The binder covers a patch of bacterial thioredoxin made up of the active-site loop, with its exposed tryptophan, and the neighboring loops and helical turns. This surface mixes nonpolar side chains, charged groups and open stretches of backbone.

Target sequence: MAESANVITLTDDNFEDEVIGADQPVLVDFWATWCGPCRQIAPIVEELADEYEGQAKIGKVDVDENPQTAQEYGVRSIPTLLFFKDGEAKEQVVGAAGKQPLKENLEALLGQPA

Starting nanobody (VHH): DVQLVESGGGLVQAGGSLRLSCAASGFTFSVAAMYWGRQAPGKGREWVSGILRSGGSTLYASSVKGRFTISRDNAKNTLYLQMNNLKPEDTALYYCARRTYYEDGLGAGFEYHWGQGTQVTVSS

All structures here are models, and every effect on binding is computed from them rather than measured. Numbering runs sequentially along each chain and follows no antibody scheme. Each round mutates the nanobody, beginning from the parent sequence, meaning the best design up to that point.

## Round 1: Positions 59 and 112

Leu59→Ala in CDR2 with Tyr112→Leu in CDR3 is predicted to be damaging. Both mutations reduce side-chain size, but neither the starting design nor this variant can be placed reliably on the target, so contacts cannot explain the loss. The parent sequence stays.

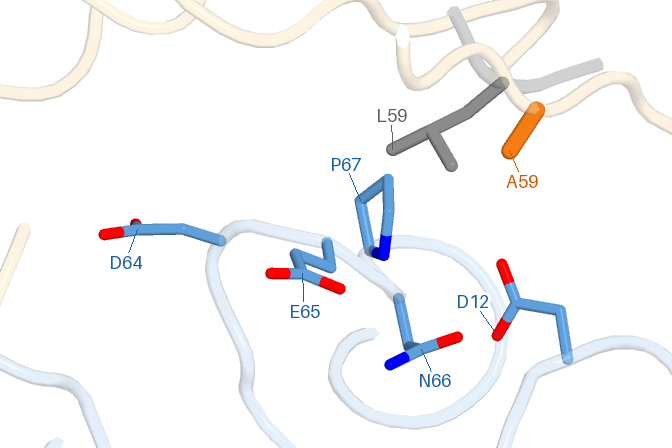
Leu59→Ala, with the old side chain in gray, the new one in orange and target residues, including Asp64, Glu65 and Pro67, in blue. Dashes in these pictures mark polar contacts in a single prediction; the discussion ignores those that don't recur across predictions.

## Round 2: Positions 101 and 106

Tyr101→Leu and Leu106→Phe, both in CDR3, leave predicted binding essentially unchanged. This variant does have a defined placement: Leu101 rests against target Trp34, and Phe106 makes a main-chain hydrogen bond with target Ala96. These contacts bring no clear rise in rank, and neither mutation is kept.

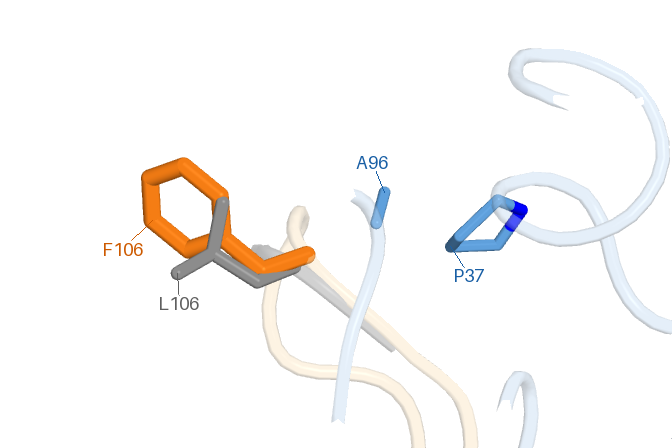
Leu106→Phe with target Pro37 and Ala96.

## Round 3: Position 112

Tyr112→Arg ranks worse and is dropped. An aromatic ring gives way to a flexible, positively charged chain, but with both models uncertain there is no particular interaction to blame.

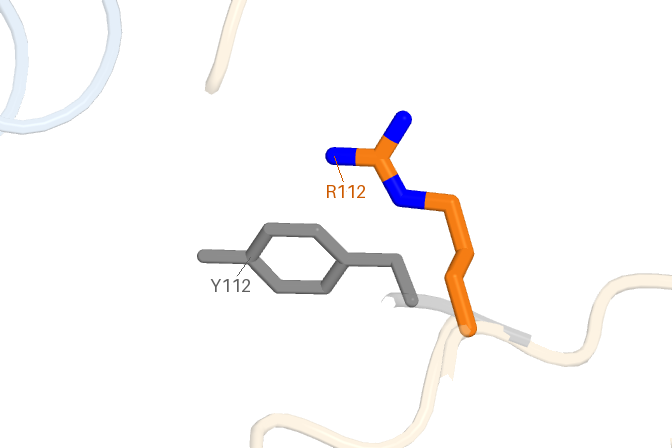
Tyr112→Arg, with the old binder laid onto the new pose and no target residue near enough to draw.

## Round 4: Position 99

Arg99→Tyr, near the start of CDR3, gives a predicted loss. Removing the positive charge might matter, although neither version docks convincingly enough to reveal a partner for it. Arg99 stays.

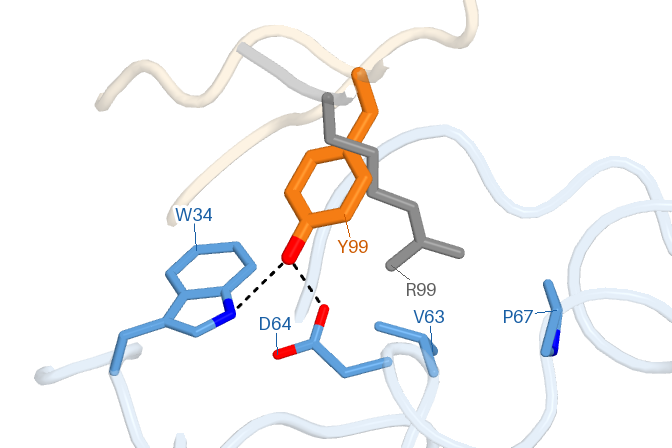
Arg99→Tyr with target Trp34, Val63, Asp64 and Pro67.

## Round 5: Positions 35 and 53

Tyr35→Glu in CDR1 plus Arg53→Lys in CDR2 is predicted to be harmful. Trading a ring for an acid is the more drastic change, since lysine preserves arginine's charge. Without a dependable structure or separate variants, the cause remains open, and both are discarded.

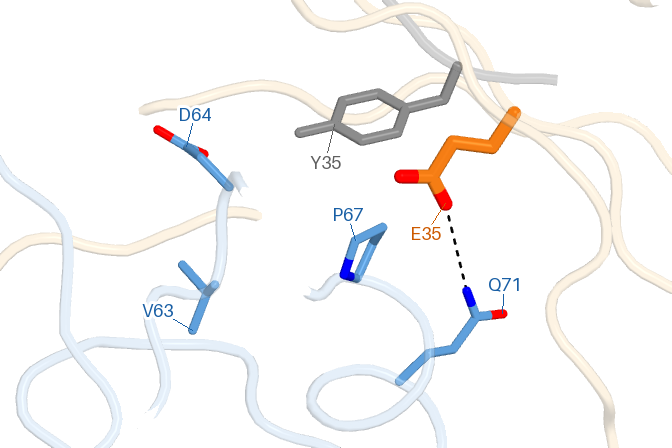
Tyr35→Glu with target Val63, Asp64, Pro67 and Gln71.

## Round 6: Positions 99 and 104

With Arg99→Tyr and Asp104→Thr together, predicted binding is reduced. Removing a negative charge from CDR3 along with the positive one does not rescue the tyrosine variant. The binding geometry is still unresolved, and the parent sequence stands.

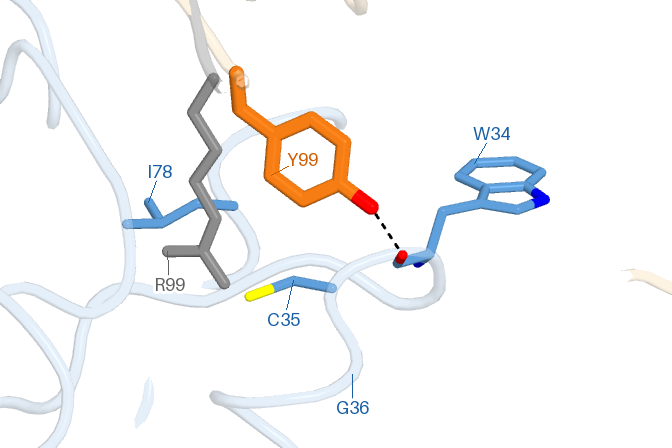
Arg99→Tyr, with the old binder laid onto the new pose, beside target Trp34, Cys35, Gly36 and Ile78.

## Round 7: Positions 108 and 111

The CDR3 pair Ala108→Phe and Glu111→Gln is predicted to be tolerated. Phe108 lies against target Trp34, Cys35 and Pro37, and its backbone hydrogen-bonds to that of target Ile78, while Gln111 finds no consistent partner. A ring seems to fit beside the active site, but it offers no clear advantage, and neither mutation is carried forward.

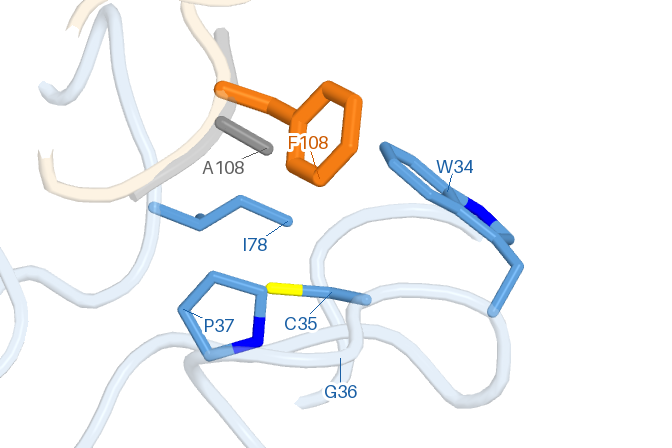
Ala108→Phe with target Trp34, Cys35, Pro37 and Ile78.

## Round 8: Positions 106 and 107

Leu106→Val with Gly107→Ile produces a large predicted gain. Where the starting design has no reliable placement, Val106 now forms a main-chain hydrogen bond with target Ala96, and Ile107 sits against target Ser77 and Val94.

Both new residues are β-branched and favor an extended backbone, and replacing glycine limits flexibility while adding nonpolar surface. This plausibly helps CDR3 lie along the target's exposed backbone, though the credit belongs to the pair. The variant becomes the parent sequence.

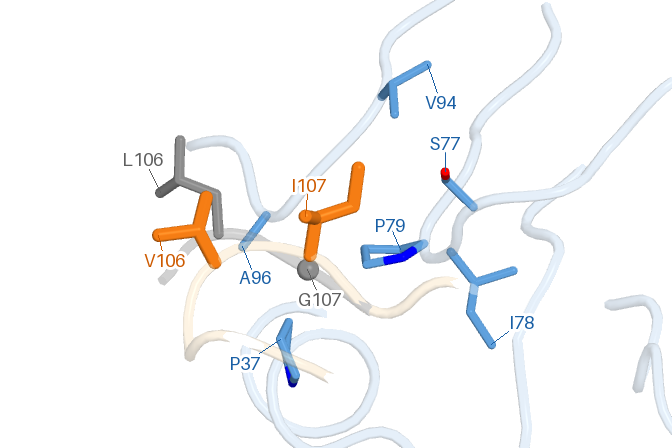
Leu106→Val and Gly107→Ile with target residues including Ser77, Val94 and Ala96.

## Round 9: Positions 106 and 110

Val106→Phe and Phe110→Trp rank far worse and are not kept. Locally, little looks amiss. Phe106 retains the backbone bond to target Ala96 and adds packing from Val94 through Ala96. Trp110 keeps the phenylalanine's contacts with target Trp34, Val63, Val75, Arg76 and Ile78, and also reaches Ser77.

Elsewhere, however, binder Tyr35 loses its hydrogen bond to the backbone of target Asp64, binder Trp47 loses its bond to target Gln71, and binder Arg99 comes off target Trp34. The extra bulk may shift the whole nanobody, so that local additions cost contacts across the interface.

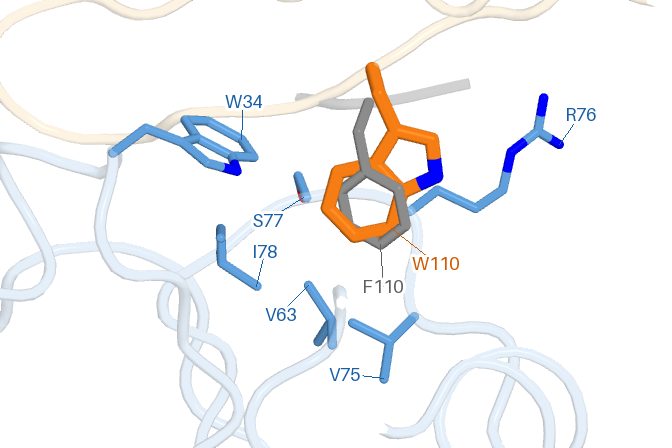
Phe110→Trp among target Trp34, Val63 and Val75 through Ile78.

## Round 10: Positions 107 and 109

Ile107→Leu with Gly109→Glu is predicted to be advantageous. Leu107 exchanges the isoleucine's packing against target Ser77 and Val94 for glancing contacts over a wider area, including target Pro37, Pro79 and Gly95. Glu109 settles against target Ser77, which the glycine only grazes.

No salt bridge appears for the glutamate. Replacing another glycine may steady the loop, but the contacts do not clearly account for the gain. Both mutations enter the parent sequence.

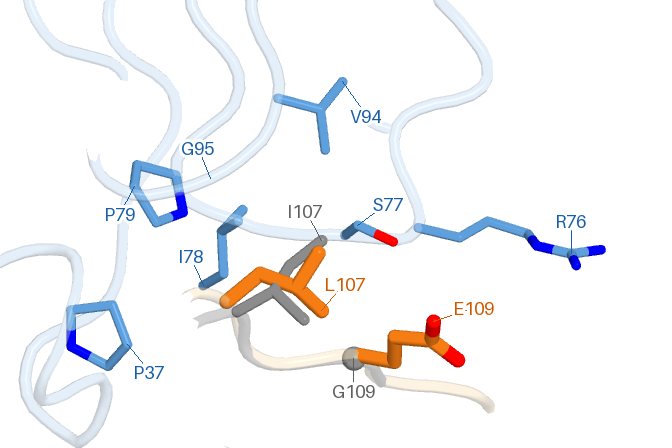
Ile107→Leu and Gly109→Glu with target residues including Arg76, Ser77, Pro79 and Val94.

## Round 11: Position 112

Tyr112→Val causes a large predicted loss. The tyrosine only brushes target Val63 and Pro67, and valine makes no lasting contact. Binder Arg99 also stops packing against target Trp34 and gains a hydrogen bond to the backbone of target Val63. New contacts from binder Glu103 to target Pro37 and binder Leu107 to target Gly95 do not compensate.

Tyr112 may therefore support the shape of CDR3, which would also fit the losses in the variants carrying leucine or arginine here. It is retained.

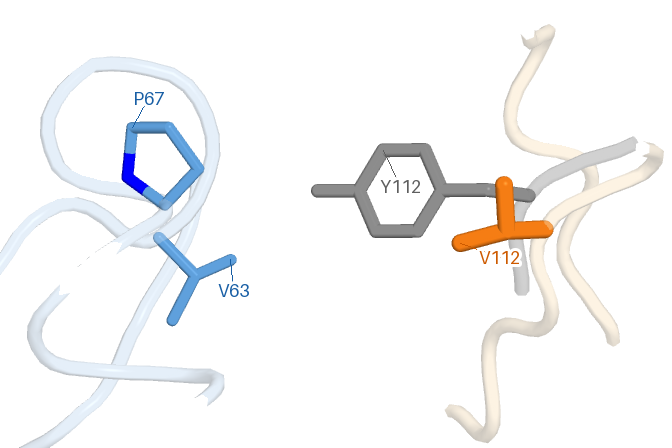
Tyr112→Val with target Val63 and Pro67.

## Round 12: Position 103

Glu103→Met in CDR3 improves predicted binding. The glutamate's hydrogen bond to the backbone of target Gly36 disappears, and methionine just skims the target from Trp34 through Pro37. Such light contact is a thin explanation, but holding a charge against this largely nonpolar stretch may cost more in lost hydration than the bond repays. Met103 joins the parent sequence.

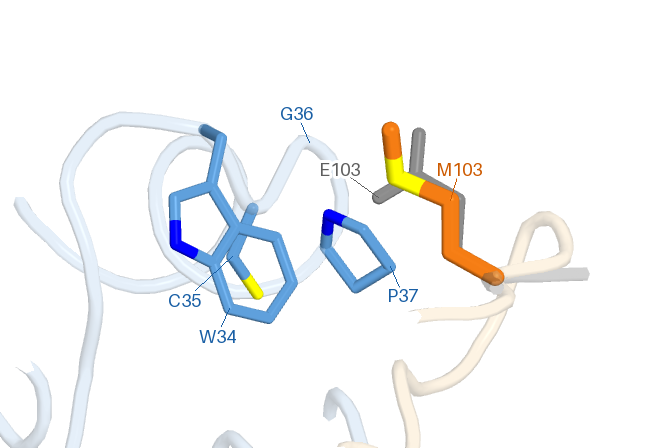
Glu103→Met with target Trp34, Cys35, Gly36 and Pro37.

## Round 13: Positions 53 and 105

Arg53→Tyr and Gly105→Ala are predicted to be harmless, with no clear benefit. Neither residue at binder position 53 engages the target consistently, and Ala105, like the glycine, is only in faint contact with target Pro37 and Gln40. Both positions appear peripheral, and the parent sequence is unchanged.

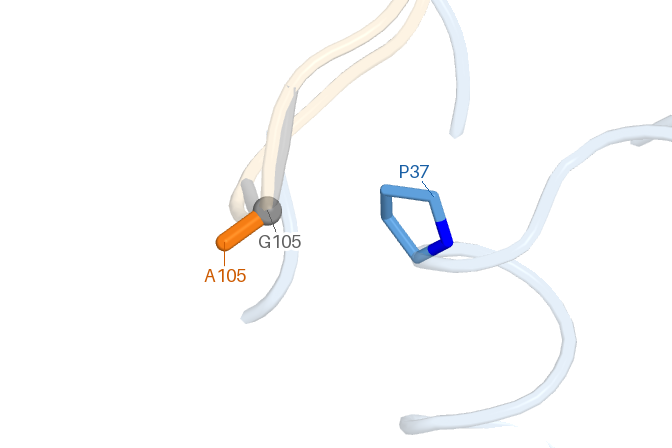
Gly105→Ala beside target Pro37.

## Round 14: Positions 59 and 103

Leu59→Asn with Met103→His ranks about level with the parent sequence. Asn59 keeps the leucine's packing against target Glu65 and adds a hydrogen bond to the backbone of target Asp64, while His103 gives up the methionine's light contacts. Binder Ser57 gains a bond to target Glu65 and binder Ala108 meets target Cys35, but binder Val106 leaves target Gly95. These changes may cancel out, and neither mutation is adopted.

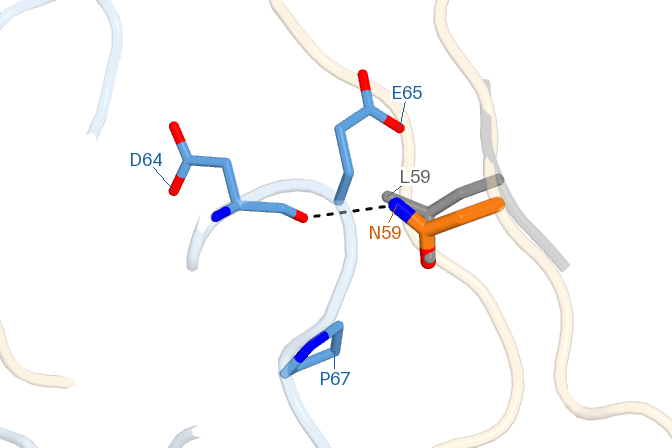
Leu59→Asn with target Asp64, Glu65 and Pro67.

## Round 15: Positions 99 and 106

Arg99→Ala with Val106→Gly is predicted to be severely damaging. Ala99 loses both the salt bridge to target Asp64 and the packing against target Trp34. Gly106 loses contact with target Gly95 and the backbone bond to target Ala96, perhaps because the loop becomes too mobile.

Binder Tyr35 also loosens its hold on target Asp64, and binder Phe110 parts from target Trp34. New CDR3 packing against target Cys35, Pro37 and Val94 does not make up for this. Either mutation could be responsible, and both are rejected.

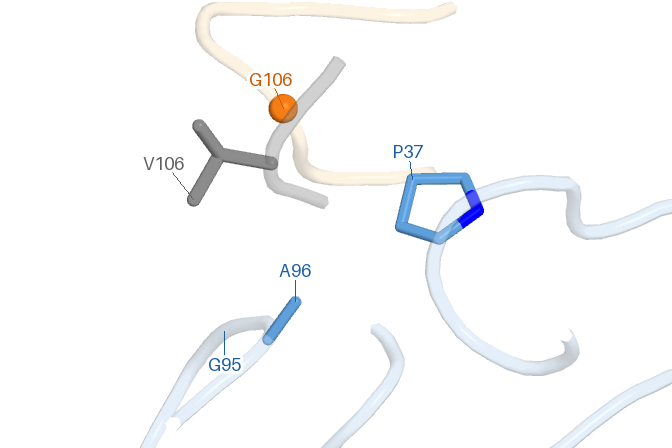
Val106→Gly with target Pro37, Gly95 and Ala96.

## Round 16: Positions 105 and 110

Gly105→Leu and Phe110→Met sharply reduce predicted binding. Despite its size, Leu105 still only grazes target Pro37 and Gln40. Met110 keeps the backbone bond to target Arg76 and packing against target Trp34, Val63 and Arg76, but no longer packs against Val75 or Ile78. Binder Tyr35 also loses its hydrogen bonds and packing with target Asp64.

A flexible chain probably fills this hollow less well than a ring, although an effect of Leu105 cannot be excluded. Neither mutation is kept.

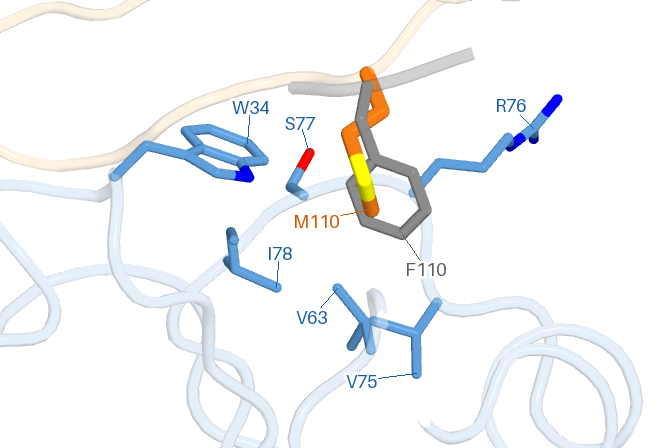
Phe110→Met among target Trp34, Val63 and Val75 through Ile78.

## What the predictions favor

The best design overall comes from round 12. It carries Glu103→Met, Leu106→Val, Gly107→Leu and Gly109→Glu, and ranks far better than the start, with a confidently modelled interface.

Final sequence: DVQLVESGGGLVQAGGSLRLSCAASGFTFSVAAMYWGRQAPGKGREWVSGILRSGGSTLYASSVKGRFTISRDNAKNTLYLQMNNLKPEDTALYYCARRTYYMDGVLAEFEYHWGQGTQVTVSS

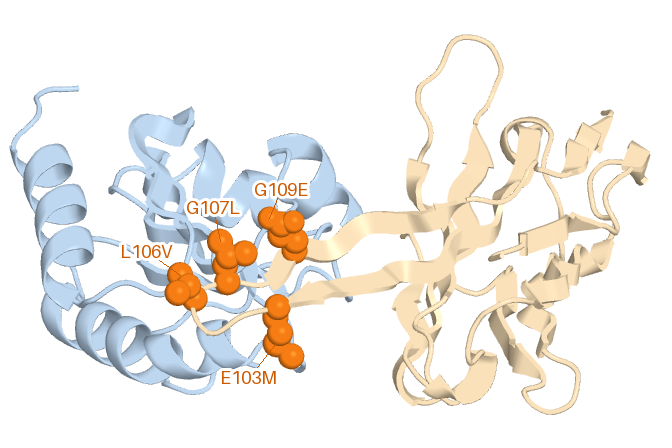
The whole final complex, with the target in pale blue, the binder in pale orange and side chains that differ from the start as orange spheres.

The predictions favor a CDR3 that pairs with the target's backbone, with binder Val106, Ala108 and Phe110 hydrogen-bonded to target Ala96, Ile78 and Arg76, respectively. The best combination has valine at 106, side chains in place of glycine at 107 and 109, and an uncharged residue at 103. Binder Arg99, Tyr101, Ala108 and Phe110 gather around target Trp34, and the phenylalanine ring also reaches target Val63, Val75 and Ile78.

The polar side of the site centers on target Asp64, which takes a salt bridge from binder Arg99, hydrogen bonds from binder Tyr35 and packing from binder Leu52. Nearby, binder Leu59 leans on target Glu65, and framework Trp47 engages target Pro67, Gln68 and Gln71.

In the binder, the models argue against replacing Arg99 or Tyr112, even though the tyrosine hardly meets the target. They also disfavor enlarging 106 and 110 together, and the paired mutations that put glutamate at 35, glycine at 106 or methionine at 110. Added contacts are not expected to help when they come at the expense of the arrangement around target Trp34 and Asp64.